# Nanobody design against a Bdellovibrionota helix-turn-helix regulator

The target is a helix-turn-helix transcriptional regulator from Bdellovibrionota.

Target sequence: MSKIKLQDILKVELKVRKLTLNSLAKECSIPPSVLHGWLHGTLPSAKNLHHVKTLSEHLEISIDKLLFGGRASEQQKLILFQSTFTDGKAQYKVTVEKIN

Starting nanobody, numbered sequentially rather than by an antibody scheme: DVQLVESGGGSVQAGGSLRLSCAASGKTEDIFLIGWFRQAPGKEREGVAAGIWGVDLAYYADSVKGRFTVSLDNAENTVYLQMNSLKPEDTALYYCAAADSDPAGIFSAGEYDYWGQGTQVTVSS

Computed backbone of the complex, before any changes:
């Protein structure tokens, strides 16, 4: 079974956003007791699983990432060139990547 | 213990790109955070980018946001730092570092337990 990443992500997100548990709970409209449990290793339950979706939307972190860390075998991006140009009307960004 | 080996440093002109690699070996399952720090001559070491081990999520210092990207290859236990639109002020010795516990700040270098040897990045005008 995969280990759940929710606790670790919450710890880091609170630090990065400079939020307390209570302020994050208020921003998300999630009961503080639910977040407190998750922050201390309690797993989501059927009764509070809908709050995982709410948290995902608020933090802009997919449910796959929140629970499982996401797809960690993403292809290596090699950016060969990147530049920004303008034609006087619009700005353009050119990126050349090696995908495979 | 965890061993970290950086590679990919070098010299490039301003506006150019480089990609750094950090290969992790040993007890990598103990890693909580992994990140990149840099130190320019006469300056204190500063955090550049960091992520949670095994999570496709990364955090950046304001000075590099939009230019640098961290990615993780779990199959190879390797973390990459893609550095684009490089500036002379990015010139520094770049270190990969890992923490096996939850530090008070994600860029608190003193709370990172394992360090690589560093790789030099030089950006000329």
């Amino acid at each position: 079974m995969s280990k759940i990443k929710l606790q670790d992500i919450l710890k880091v997100e609170l630090k990065v956003r400079k939020l307390t548990l209570n302020s994050l709970a208020k921003e998300c409209s999630i009961p503080p007791s639910v977040l407190h449990g998750w922050l201390h290793g309690t797993l989501p339950s059927a009764k509070n699983l809908h709050h995982v979706k709410t948290l995902s939307e608020h933090l802009e972190i997919s449910i796959d990432k929140l629970l499982f860390g996401g797809r960690a075998s993403e292809q290596q991006k090699l950016i060969l060139f990147q530049s920004t140009f303008t034609d006087g009307k619009a700005q353009y960004k050119v990126t050349v990547e090696k995908i495979n | 213990d965890v061993q970290l080996v950086e590679s990919g440093g070098g010299s490039v002109q301003a506006g150019g790109s480089l990609r750094l690699s950090c290969a992790a070996s040993g007890k990598t399952e103990d890693i909580f955070l992994i990140g990149w720090f840099r130190q320019a001559p006469g300056k204190e070491r500063e955090g550049v980018a960091a992520g949670i081990w095994g999570v496709d999520l990364a955090y950046y210092a304001d000075s590099v946001k939009g230019r640098f990207t961290v990615s993780l290859d779990n199959a190879e236990n390797t973390v990459y730092l893609q550095m684009n639109s490089l500036k002379p002020e990015d010139t520094a010795l770049y270190y990969c570092a890992a923490a096996d516990s939850d530090p008070a700040g994600i860029f608190s270098a003193g709370e990172y337990d394992y360090w690589g040897q560093g790789t030099q990045v030089t950006v000329s005008s």

All structures and binding outcomes here are computed predictions, and none has been measured experimentally.

## The CDR3 loop

The first mutant, S101E, replaces a CDR3 serine that makes no stable contact with the target. The modelled interface is essentially unchanged, and the starting design remains the incumbent. The glutamate finds no partner either.

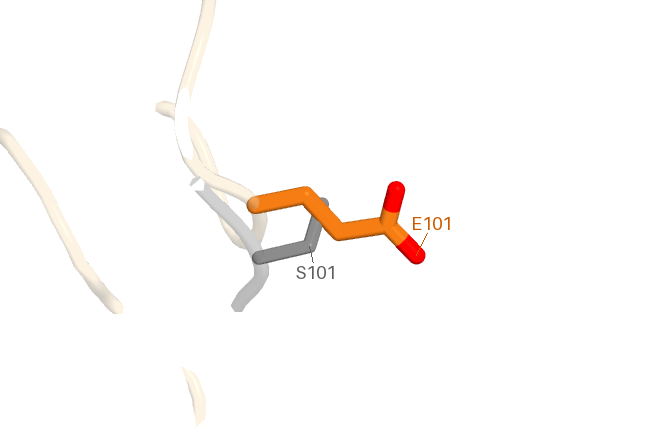
S101E with no target residue in range; close-ups show old side chains in gray, new ones in orange and target residues in blue. In every panel, a dashed line is a polar contact in that particular model; some don't hold up in repeat predictions, and the text doesn't count them.

S108D puts an acid at another CDR3 position with no lasting target contact. Again the modelled interface holds level, so the mutation is dropped. Like the serine, the aspartate does not engage the target.

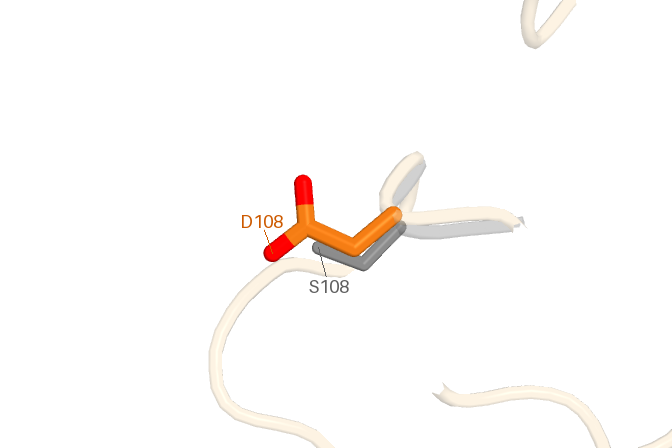
S108D, with no target residue near enough to draw.

A99V enlarges a CDR3 alanine that also lacks a stable contact. The modelled interface improves, and this mutant becomes the incumbent. The valine makes no steady contact itself, but binder F32 now reaches target K11, and binder L57 reaches target I9 and K65. The effect is presumably indirect, perhaps through firmer support of the loops.

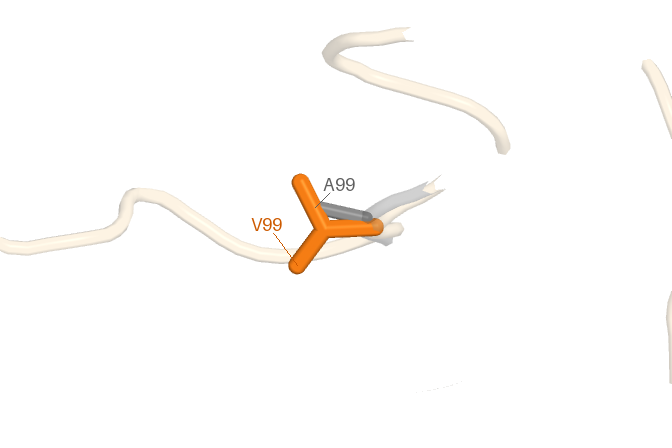
A99V, with the old binder laid onto the new pose and no target residue in range.

## CDR1 and CDR2 across the target's helices

F32Y/G54K alters a CDR1 phenylalanine lying against target D8, K11 and V12, and a CDR2 glycine grazing target K5 and G69. The modelled interface deteriorates. The tyrosine keeps only D8, and the lysine just brushes G69. Binder L57 loses its recent gains, and binder D102 stops packing on target K11. The hydroxyl may fit poorly, or the lysine may be unwelcome near target K5 and R71.

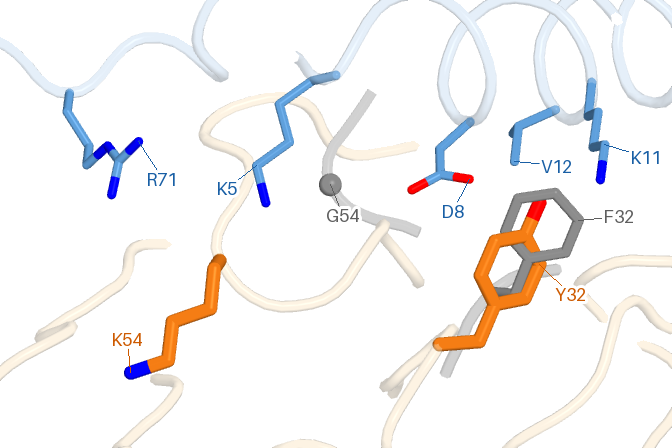
F32Y/G54K with target K5, D8, K11, V12 and R71.

G54D/V55T/L57F changes three CDR2 residues: the same glycine, a valine touching target K5, I9 and G69, and a leucine touching target I9, I61 and K65. The modelled interface improves, and all three carry forward. F57 keeps the leucine's partners and adds target E13 and G69. T55 gives up I9 but gains a backbone hydrogen bond to target R71, while D54 sits at the fringe of K5 and R71. Some contacts of binder I52 and D56 are lost. Broader aromatic packing and an acid near basic residues could both help, but this mutant cannot separate them.

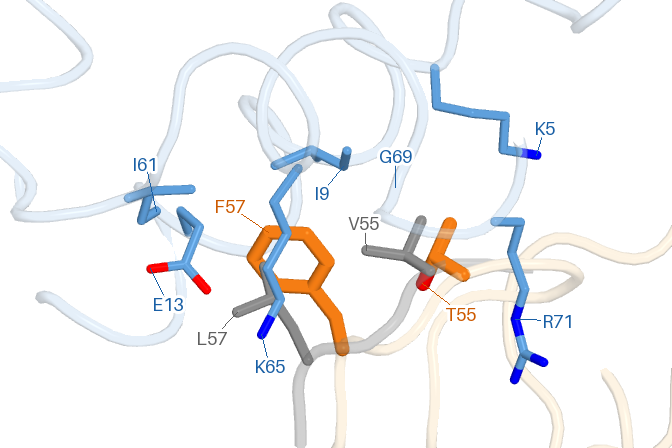
L57F and V55T with target K5, I9, E13, I61, K65, G69 and R71.

In D56L/Y59L, two CDR2 residues become leucine. The aspartate forms a salt bridge with target R71, rests on G70 and shares a backbone hydrogen bond with G69. The tyrosine covers target V12, E13 and V16 and hydrogen-bonds to E13. The modelled interface deteriorates sharply, and the binder can no longer be placed reliably. Leucine side chains can supply neither the salt bridge nor the bond to E13, and either loss might be responsible.

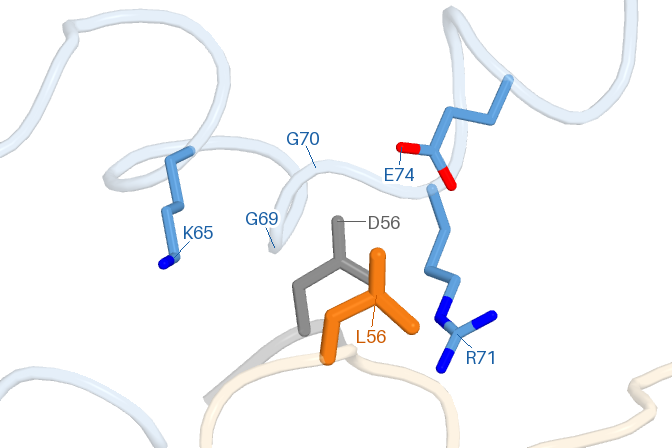
D56L, overlaid on the earlier pose, with target K65, G69, G70, R71 and E74.

## The charged contacts

T55D/D56E/D102K changes the two CDR2 residues bonded to target R71, along with a CDR3 aspartate that packs on target K11 and pairs with K15. Here the modelled interface deteriorates severely, leaving no trustworthy pose. A lysine facing two target lysines is the obvious suspect, although the CDR2 mutations may contribute.

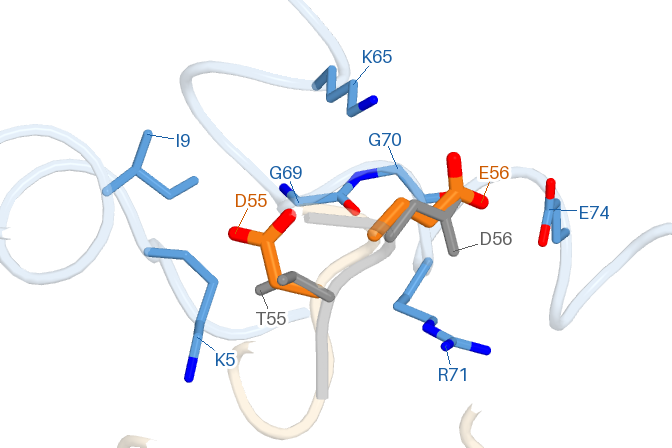
T55D and D56E, overlaid on the earlier pose, with target K5, K65, G69, G70, R71 and E74.

F32N/Y59L/D102Y replaces both aromatic residues resting on target V12, plus the acid paired with target K15. The result is a large deterioration of the modelled interface, whose geometry becomes too uncertain to read. Losing nonpolar cover and a salt bridge together is a plausible cause.

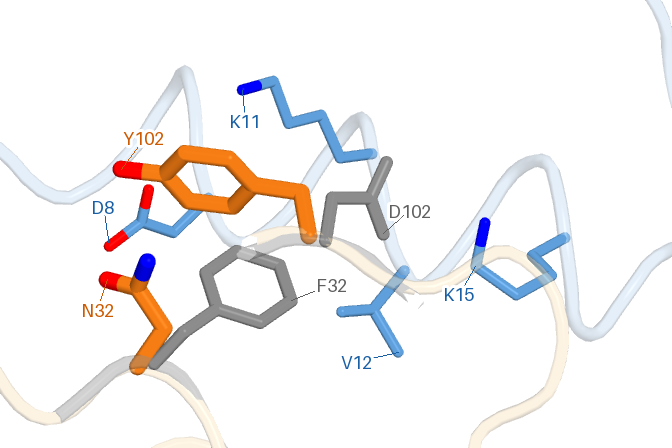
D102Y and F32N, overlaid on the earlier pose, with target D8, K11, V12 and K15.

## The hydrophobic patch and its rim

D54N/Y59M neutralizes the aspartate skimming target K5 and R71, and replaces the tyrosine on target V12, E13 and V16. The modelled interface deteriorates greatly. N54 makes the same slight contacts, whereas M59 retains only V12. That points to the tyrosine's ring and its hydrogen bond to E13, though the lost charge at 54 may also matter.

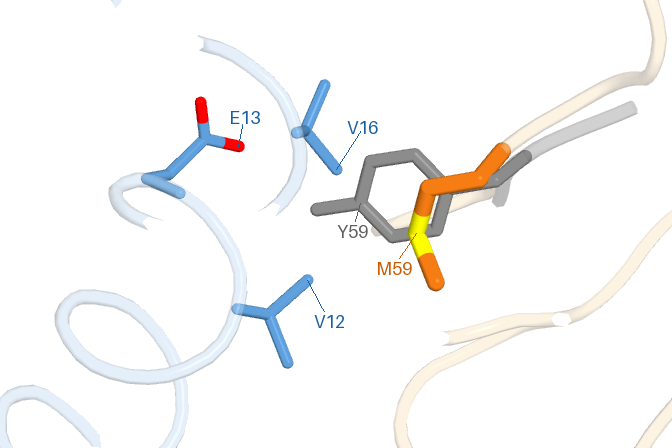
Y59M with target V12, E13 and V16.

F32G alone strips away the ring touching target D8, K11 and V12, and the modelled interface deteriorates. Glycine holds none of these contacts, and a new salt bridge from binder D54 to target K5 does not compensate. The ring probably helps by covering the valine and the nonpolar stems of its charged neighbours.

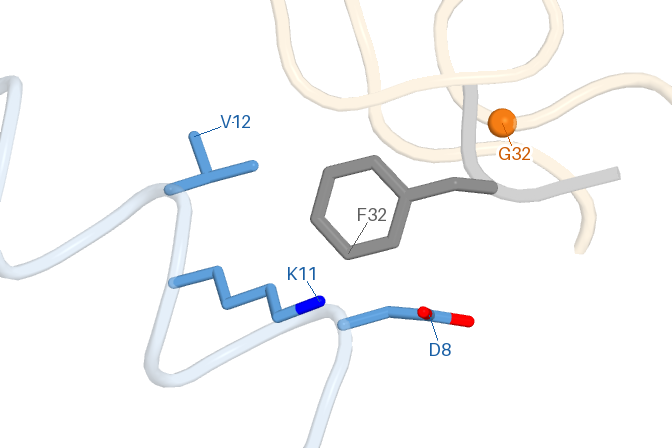
F32G with target D8, K11 and V12.

D54Y/T55V/D102A removes the acid near target K5 and R71, the threonine on target K5, G69 and R71, and the acid on target K11 and K15. The modelled interface deteriorates drastically, with no dependable placement of the binder. Earlier designs tolerated valine at 55, so the bulky tyrosine or the loss of two acids facing basic residues seems likelier to be the cause.

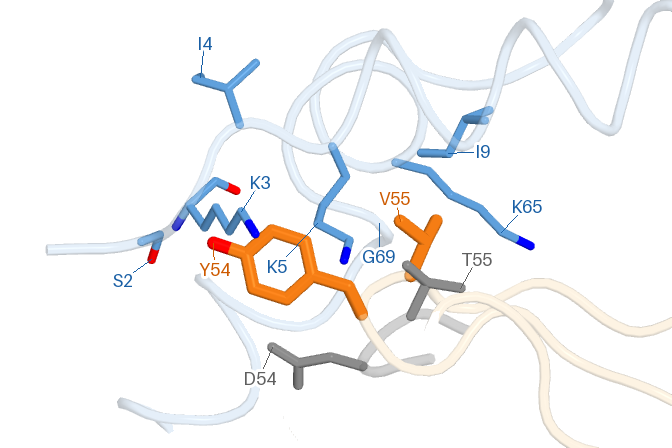
T55V and D54Y, overlaid on the earlier pose, with target K3, K5, I9, K65 and G69.

I52L/F57I reshapes two hydrophobic CDR2 residues: the isoleucine on target I9 and V12, and the phenylalanine spanning target I9, E13, I61, K65 and G69. Although the chemistry is conserved, the modelled interface deteriorates steeply. L52 keeps both partners, but I57 reaches only I9 and K65. Binder F32 also loses target K11, while binder D54 pairs with target K5. The smaller, branched isoleucine probably underfills the site, though L52 may share the blame.

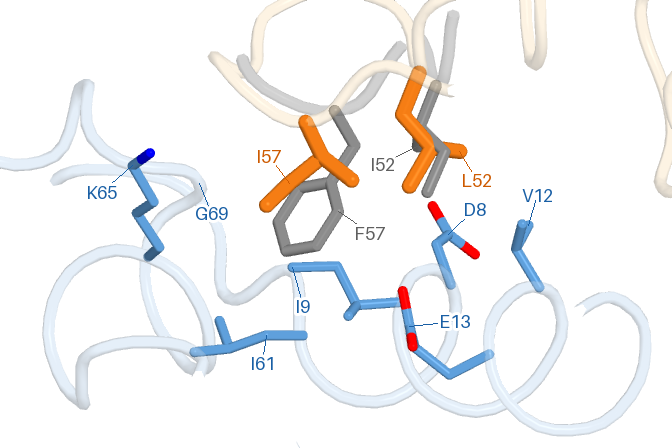
I52L/F57I with target D8, I9, V12, E13, I61, K65 and G69.

## CDR3 at target K15 and CDR2 at the G69 loop

A58G/P103V changes a CDR2 alanine with no stable target contact and a CDR3 proline whose backbone hydrogen-bonds to target K15. The modelled interface improves, making this mutant the incumbent. V103 packs against K15 in place of the hydrogen bond, G58 makes no steady contact, and binder F57 lets go of target E13. These contacts do not clearly explain the gain; either mutation might let its loop settle better.

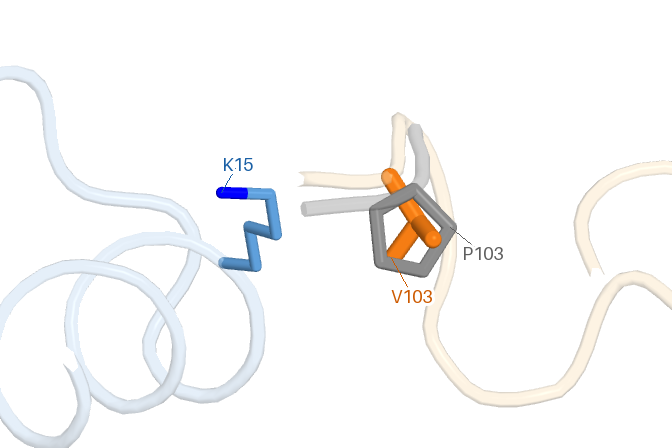
P103V with target K15.

D56W replaces the aspartate that bonds to the target's G69 backbone, touches G70 and pairs with R71, while lying near the like-charged E74. The modelled interface deteriorates heavily. The tryptophan keeps the backbone bond and spreads over target G69 to A72 and Q75, but the pose shifts. Despite some new contacts elsewhere, binder F32 loses target K11, W53 its backbone bond to K5, and F57 its contact with I61. The large ring apparently displaces the binder as well as forfeiting the salt bridge.

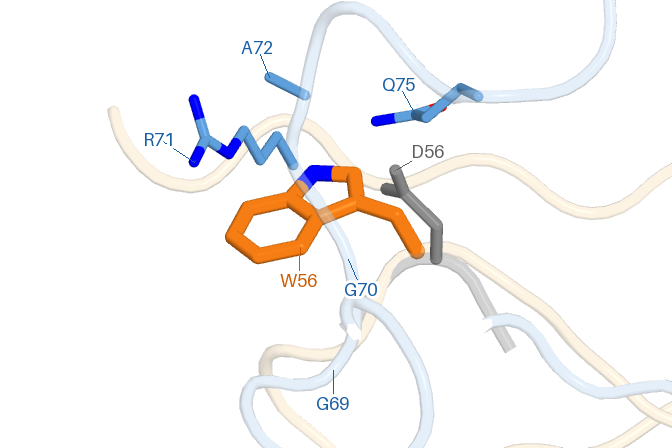
D56W, with the old binder laid onto the new pose, and target G69, G70, R71, A72 and Q75.

F57L restores the original leucine in place of the ring on target I9, I61, K65 and G69. With this single change the modelled interface deteriorates. Leucine keeps only I9 and I61, and binder L72 stops packing on target R71, although binder D54 gains a salt bridge there. Phenylalanine's reach therefore seems useful in its own right.

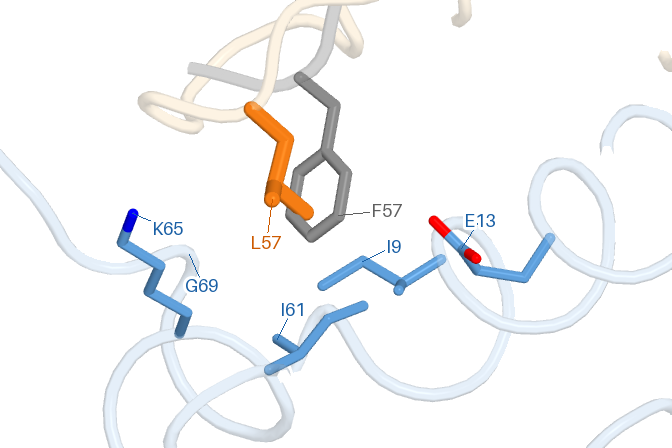
F57L with target I9, E13, I61, K65 and G69.

T55Q/I106A lengthens the threonine resting on target K5 and G69 and trims a CDR3 isoleucine in light contact with target V12 and V16. The modelled interface deteriorates so far that no reliable pose emerges. Glutamine may crowd its site, or the isoleucine may support CDR3 more than its contacts suggest.

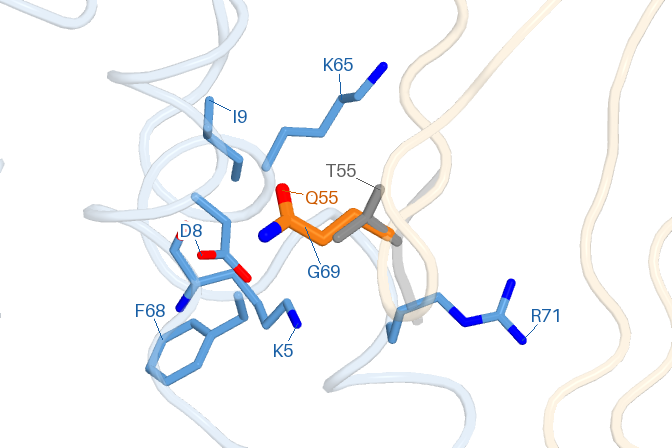
T55Q, overlaid on the earlier pose, with target K5, D8, I9, K65, F68, G69 and R71.

## The assembled interface

The best design carries G54D/V55T/L57F/A58G/A99V/P103V. Its modelled interface is greatly improved over the start, although the prediction is only moderately confident.

Final sequence: DVQLVESGGGSVQAGGSLRLSCAASGKTEDIFLIGWFRQAPGKEREGVAAGIWDTDFGYYADSVKGRFTVSLDNAENTVYLQMNSLKPEDTALYYCAAVDSDVAGIFSAGEYDYWGQGTQVTVSS

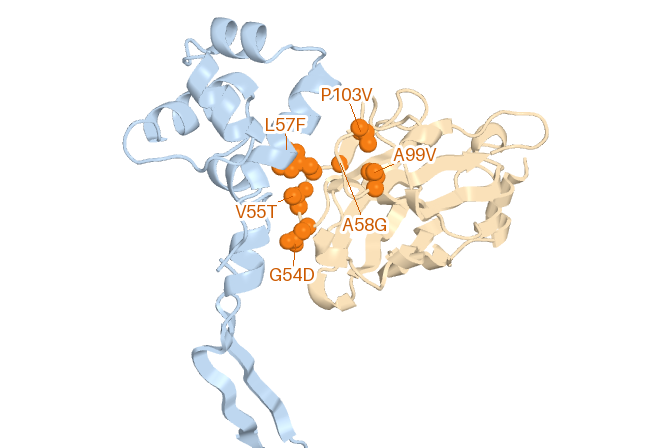
The final complex, with the target in pale blue, the binder in pale orange and mutated side chains as orange spheres.

The predictions favor hydrophobic cover over target I9, V12, V16 and I61. Single mutations support phenylalanine at binder positions 32 and 57. Tyrosine at 59, hydrogen-bonded to target E13, and isoleucine at 52 also look worth keeping, though they were only changed in combination.

Around this patch, the predictions favor short acids facing basic residues: binder D56 against target R71 and, on less direct evidence, D102 against K15. A compact residue such as threonine suits binder position 55, beside target K5 and G69. Valine at 99 helps without a steady target contact, and G58 and V103 help as a pair.

The changes to avoid are smaller side chains at binder positions 32, 57 and 59, a bulky ring at 56, and probably positive charge facing the target's lysines. Acids added at 101 or 108, away from the target, bring no predicted benefit.